The target was an SCP domain-containing protein from a Candidatus Woesearchaeota archaeon.

Target sequence: MAFYDSDKHLIPIMMQLIAENVGEKTYDFELARECSRHAVRMSHIGECFSSDAFSFIGVPENVLSEIIFDGDFVGTAEKIVERLLSSPKHRNKIEQYPIIGIGTSVGYGLCGETRLYVVQRFRC

Starting binder: MRKEEEVERALDELVEYFREELRKFRERTAGIEDEGEKRRLFRKRKEDIVKVGLKAFKEAVREILRQ

Modelled complex:
Amino acid sequence: MAFYDSDKHLIPIMMQLIAENVGEKTYDFELARECSRHAVRMSHIGECFSSDAFSFIGVPENVLSEIIFDGDFVGTAEKIVERLLSSPKHRNKIEQYPIIGIGTSVGYGLCGETRLYVVQRFRC
Amino acid sequence: MRKEEEVERALDELVEYFREELRKFRERTAGIEDEGEKRRLFRKRKEDIVKVGLKAFKEAVREILRQ
């Protein structure tokens, strides 16, 4: 798979962008593992699904996907972070919690386009 | 089992519901040659599947939280 190594580098890029915009976060590997699992879920069906359930149990979540043009995984990941930070609902969670996990998956959208799926989960 | 794990399992079940319903729909519509009509039907079917699936998921989470 030509894009496997690109996925491994996306999380540090997204963490750096978050740190530059809202401050340094502590990365939680257990949260990240479950974020990766959920990103895979979303990529299998080609649709994002909400964090409402996790908010009930004190694990707030952001989800988003974006089309990958010309294999530009880095640019796509940067766009996702920018979109999350531009959305008050998503930005609020990013600002509020000191601990974050991030997971990614590449899959196809409903129209066959290649998409990057991103999940963020948070805790105090 | 932790409530987080139970919610994760409920999410796995939701995704399996979505995948199976979409698989059945693709089979039923395989003979349609008009790609625009096929795409329209697919979007409408997906909306219905998501509505039903999310309702069932919310009920499952509420049951998890009661325990």

Every structure and binding effect here was predicted from computer-built interfaces, and none was measured.

## Mutant 1

For the mutant with aspartate 12 to histidine and lysine 46 to phenylalanine, we expected weaker binding than for the starting design, which remained our template. On the binder's first helix, Asp12 had formed salt bridges with the target's Arg37 and Arg41. On its second, Lys46 had rested against target Leu110. The mutant could not be placed reliably, but losing a negative charge beside two arginines plausibly hurt.

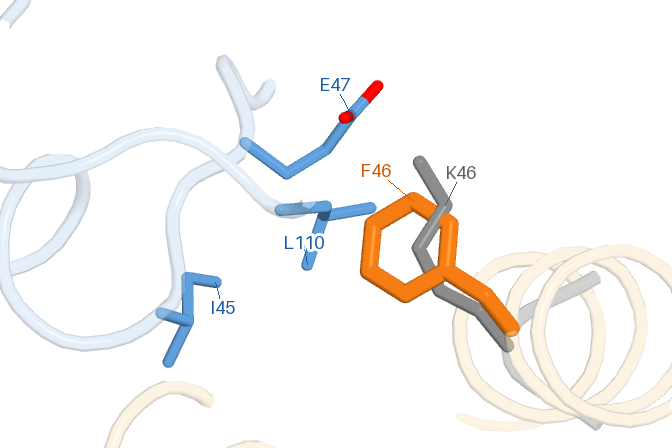
Lysine 46 to phenylalanine, overlaid on the earlier pose, with the old side chain gray, the new one orange, and target Ile45, Glu47 and Leu110 blue. Throughout, dashed lines are the polar contacts of just the one model drawn; only those that persist from model to model count as bonds in the text.

## Mutant 2

When leucine 11 to alanine, leucine 54 to isoleucine and leucine 65 to alanine were introduced, predicted binding improved greatly, and all three entered the template. Leu11 had touched the target's His38, Arg41 and Phe54, whereas Ala11 met Arg41 and Phe49. Binder position 54 stayed against Phe49, position 65 let go of target Phe56, and binder Val7 gained target Ile57. Smaller side chains may have let the helices settle better, though no change was tested alone.

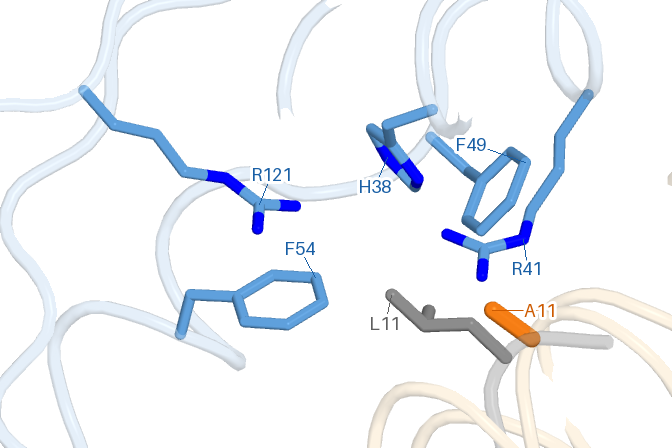
Leucine 11 to alanine, with target His38, Arg41, Phe49 and Phe54.

## Mutant 3

Predicted affinity following glutamate 8 to isoleucine and alanine 11 to tyrosine turned out far lower than the template's. Glu8 had made salt bridges with the target's Arg41 and Arg121, which isoleucine cannot do, and tyrosine may have crowded the space Ala11 occupied. No dependable pose emerged to check either idea.

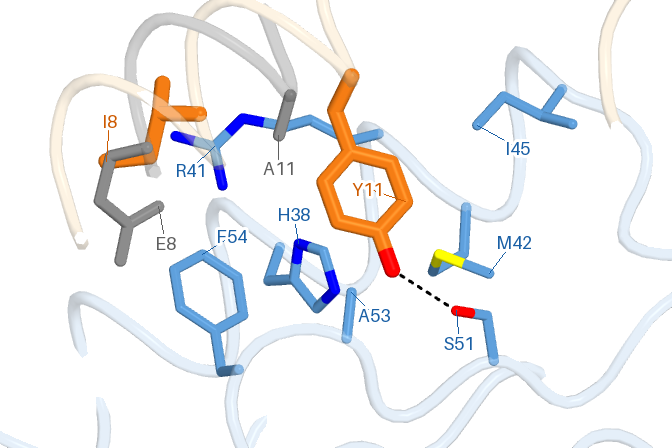
Alanine 11 to tyrosine and glutamate 8 to isoleucine, near target His38, Arg41 and Phe54.

## Mutant 4

Modelled binding under glutamate 8 to aspartate and isoleucine 54 to phenylalanine was badly impaired. The shorter Asp8 kept both salt bridges but lost a backbone hydrogen bond to target Arg41 and contact with target Phe54. The binder's new ring reached target Ile45 and Glu47 as well as Phe49, while binder Glu4 and Val50 each lost a contact. Keeping the charge was apparently not enough in this pair.

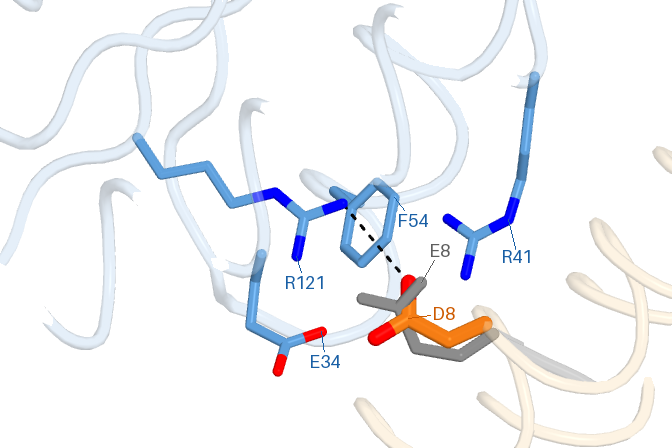
Glutamate 8 to aspartate, with target Glu34, Arg41, Phe54 and Arg121.

## Mutant 5

With glutamate 4 to serine and lysine 46 to tyrosine, we expected much weaker binding than the template's. Glu4 had lain against the target's Ile57 and Val59, which serine may be too short to cover, while Lys46 only grazed target Leu110. The mutant's position was too uncertain to say more.

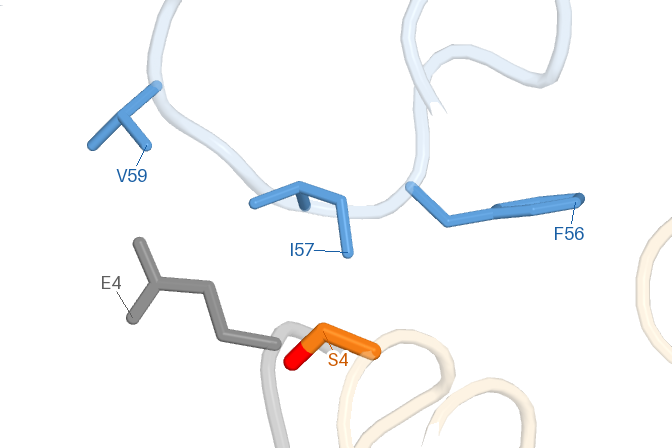
Glutamate 4 to serine, with target Phe56, Ile57 and Val59.

## Mutant 6

When phenylalanine 18 to tryptophan and arginine 43 to glutamate went in, predicted binding declined. The larger ring kept target Ile45 and added His44. On the binder's second helix, Arg43 had leaned on target Cys111, but Glu43 merely brushed Leu110. That loss may have outweighed the added contact.

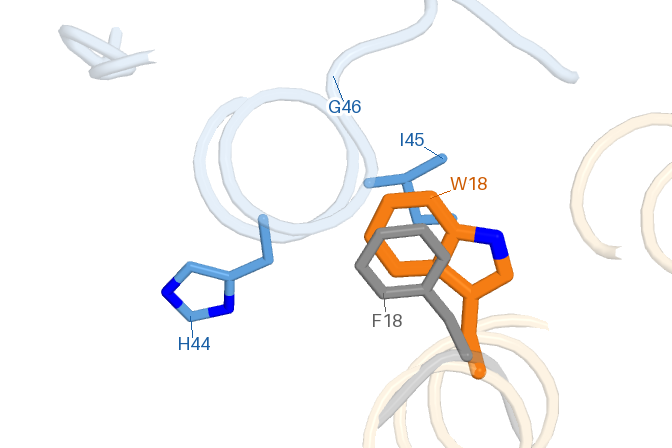
Phenylalanine 18 to tryptophan, with target His44, Ile45 and Gly46.

## Mutant 7

Computed affinity after glutamate 8 to tyrosine and alanine 11 to glutamine was far lower, and no trustworthy pose was found. As in mutant 3, the acid facing the target's arginines was gone and its small neighbour had grown, so the two effects stayed entangled.

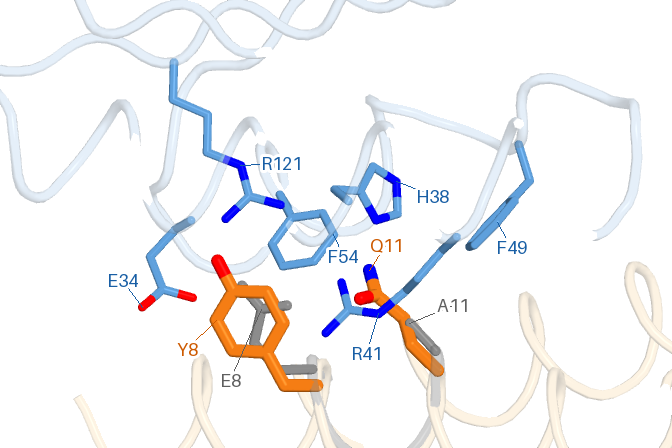
Glutamate 8 to tyrosine and alanine 11 to glutamine, overlaid on the earlier pose near target Arg41, Phe49 and Arg121.

## Mutant 8

Under glutamate 4 to valine, valine 7 to leucine and glutamate 8 to tyrosine, predicted binding was severely impaired. These first-helix residues had covered the target's Phe54, Ile57 and Val59. Although Ala11 was kept, the mutant could not be positioned with confidence, consistent with a need for Glu8's salt bridges.

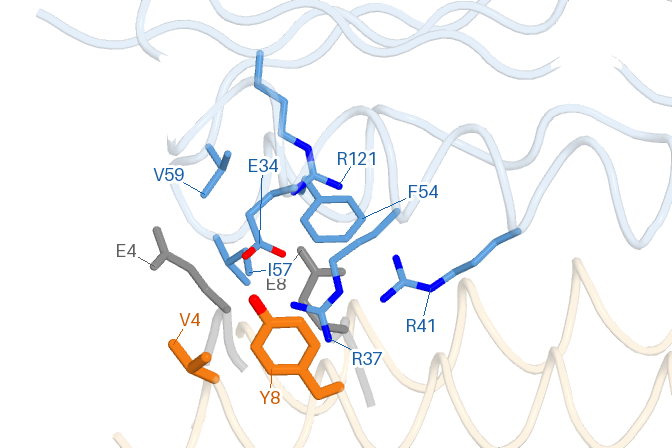
Glutamate 8 to tyrosine and glutamate 4 to valine, overlaid on the earlier pose near target Arg41, Ile57, Val59 and Arg121.

## Mutant 9

For valine 7 to isoleucine with isoleucine 54 to valine, we expected binding far weaker than the template's. Yet Ile7 still touched the target's Phe54 and Ile57, Val54 still touched its Phe49, and binder Leu14 and Val50 gained target Ile45. The contacts did not explain the drop.

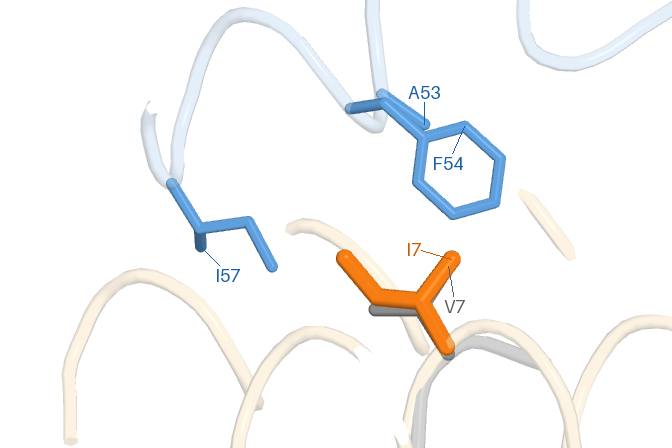
Valine 7 to isoleucine, with target Ala53, Phe54 and Ile57.

## Mutant 10

When valine 7 to methionine, arginine 43 to glutamine and isoleucine 54 to tryptophan were introduced, modelled binding fell steeply, with no reliable pose. The old residues had met the target's Phe54 and Ile57, Cys111, and Phe49, respectively. Tryptophan may have been too bulky beside Phe49, but any of the three could have contributed.

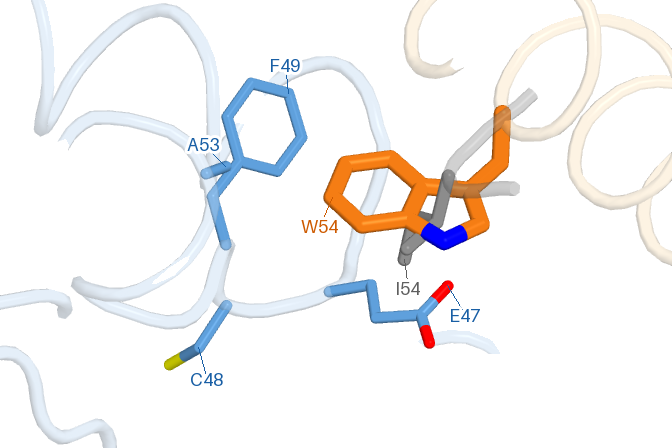
Isoleucine 54 to tryptophan, with target Glu47, Cys48, Phe49 and Ala53.

## Mutant 11

Predicted affinity following arginine 2 to threonine and leucine 22 to methionine turned out higher, and both joined the template. Neither position, one at the binder's tip and one in its first helix, touched the target steadily before or after. Binder Val50 gained target Ile45 and binder Ile54 gained target Glu47, suggesting an indirect effect.

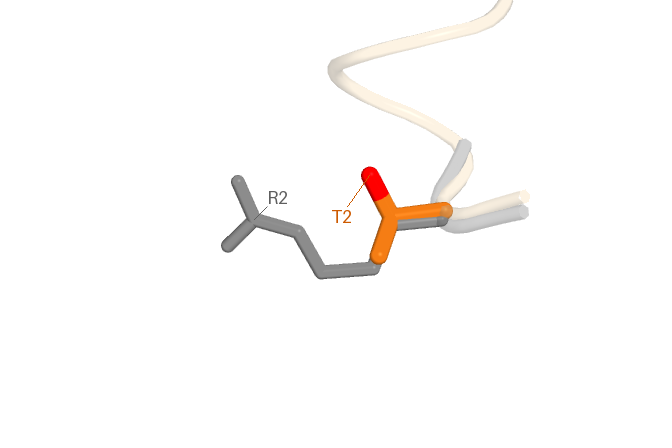
Arginine 2 to threonine, with no target residue close enough to draw.

## Mutant 12

Computed binding under alanine 11 to glutamine and valine 50 to isoleucine was heavily impaired. Gln11 hydrogen-bonded to target Arg41 but traded Phe49 for Phe56, while Ile50 kept target Glu47 and lost Ile45. The binder shifted, and its Arg19 lost a hydrogen bond to target His44. The added bulk probably disturbed the fit.

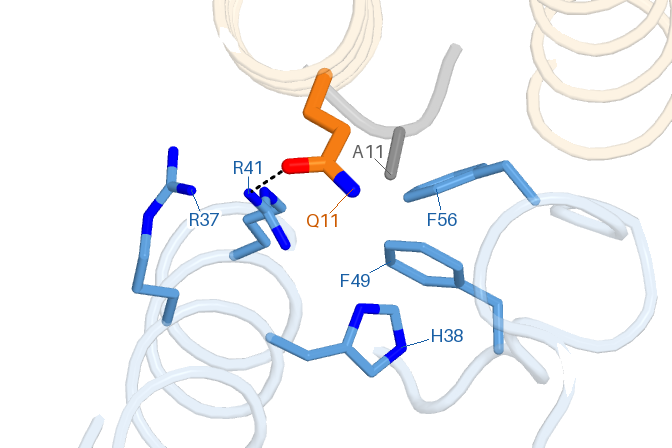
Alanine 11 to glutamine, with target His38, Arg41, Phe49 and Phe56.

## Mutant 13

For the mutant with valine 15 to leucine and valine 50 to lysine, we expected weaker binding than the template's. Leu15 added target Ile45 to its contact with Arg41, and Lys50 gave up target Glu47 while hydrogen-bonding to the backbone of Gly46. Binder Ala11 and Ile54 both lost target Phe49, perhaps the costlier part of the exchange.

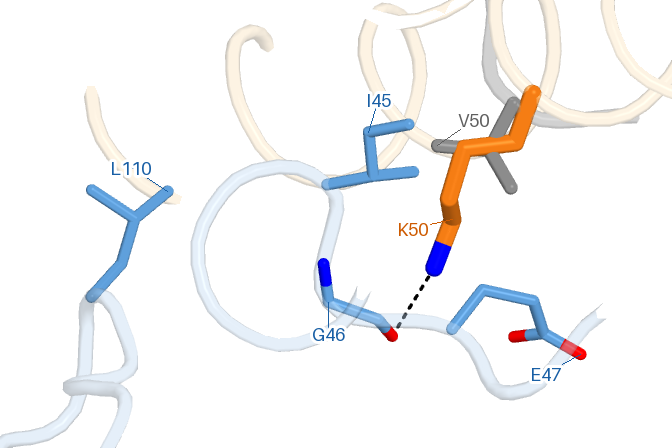
Valine 50 to lysine, with target Ile45, Gly46, Glu47 and Leu110.

## Mutant 14

When glutamate 4 to isoleucine and phenylalanine 57 to lysine went in, predicted binding declined sharply. Position 4 swapped target Val59 for Ile57. The binder's Phe57 had sat against target Phe49 and Ala53, but lysine made no lasting contact and the binder moved. A charged chain probably suited that nonpolar patch poorly.

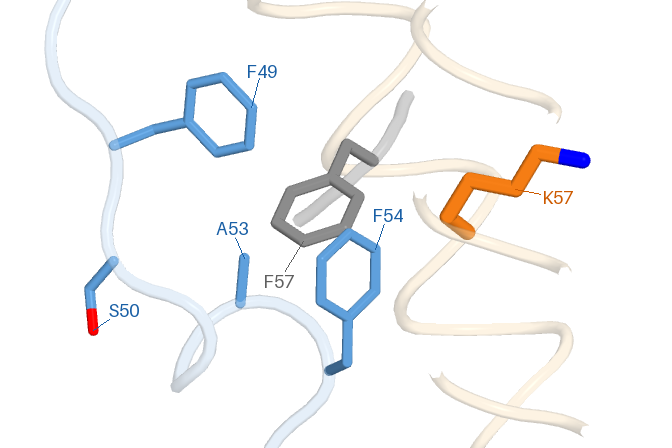
Phenylalanine 57 to lysine, with target Phe49, Ser50, Ala53 and Phe54.

## Mutant 15

Modelled affinity following valine 7 to isoleucine and valine 61 to alanine was higher, and both were carried into the template. Ile7 kept target Phe54 but lost Ile57. Val61 had pressed on target Ala53, whereas alanine only skimmed it and Ser51. Binder Ala65 now reached Ala53, and binder Glu4 gained a salt bridge with target Arg121. Ile7 had also appeared in the weaker mutant 9, so its accompanying changes probably mattered.

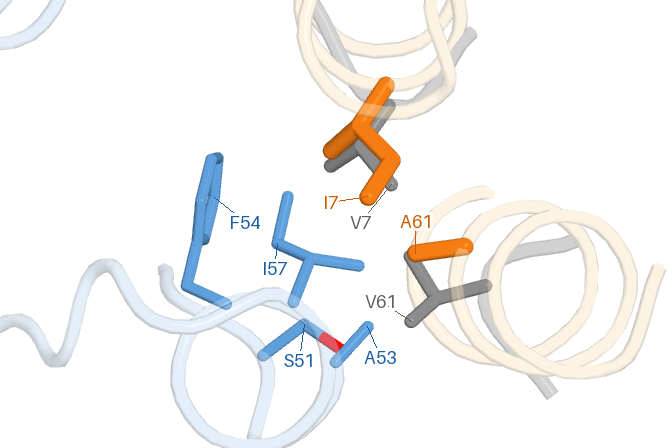
Valine 7 to isoleucine and valine 61 to alanine, with target Ser51, Ala53, Phe54 and Ile57.

## Mutant 16

Predicted binding under arginine 43 to lysine and phenylalanine 57 to histidine was greatly impaired, and no convincing pose formed. Arg43 had contacted target Cys111, and the binder's Phe57 had covered target Phe49 and Ser51. Keeping a positive charge and a ring did not suffice, perhaps because histidine is smaller and more polar.

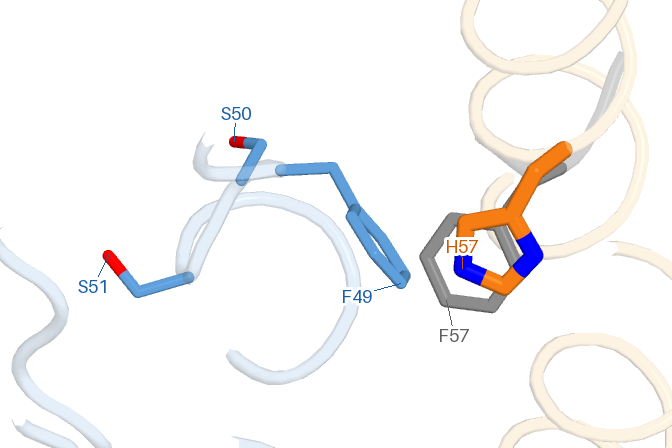
Phenylalanine 57 to histidine, with target Phe49, Ser50 and Ser51.

## What the target wanted

The best design was mutant 15, with a confidently modelled interface and predicted binding far stronger than at the start.

Final binder: MTKEEEIERAADELVEYFREEMRKFRERTAGIEDEGEKRRLFRKRKEDIVKVGIKAFKEAAREIARQ

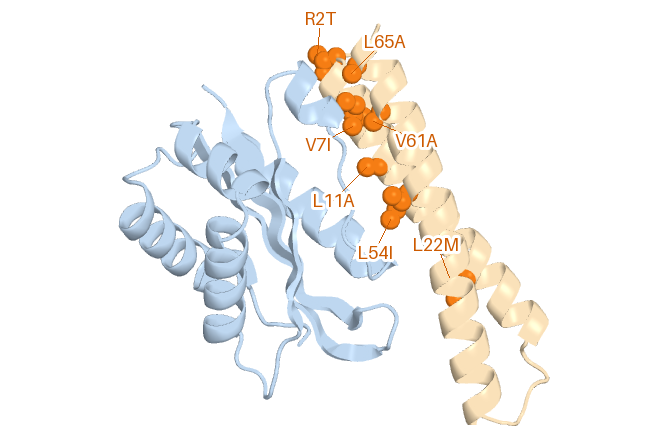
The final complex, with the target pale blue, the binder pale orange, and side chains that differ from the start as orange spheres.

The predictions favored acids along the binder's first helix: Glu4 facing target Arg121, Asp12 facing Arg41, and Glu8 bridging both despite the nearby target Glu34. They also favored nonpolar cover for the target's Phe49 from binder Ala11, Leu14, Ile54 and Phe57, for its Ile45 from binder Phe18 and Val50, and for its Phe54 from binder Ile7. Binder Arg43 stayed against target Cys111, and small alanines suited binder positions 11, 61 and 65.

Designs were predicted to bind more weakly when they replaced those acids or Arg43, enlarged Ala11 or Val50, put an aromatic ring at position 54, or made position 57 polar. Because every mutant combined changes, these preferences were inferences, and they pointed to a close fit with modest side chains over added bulk.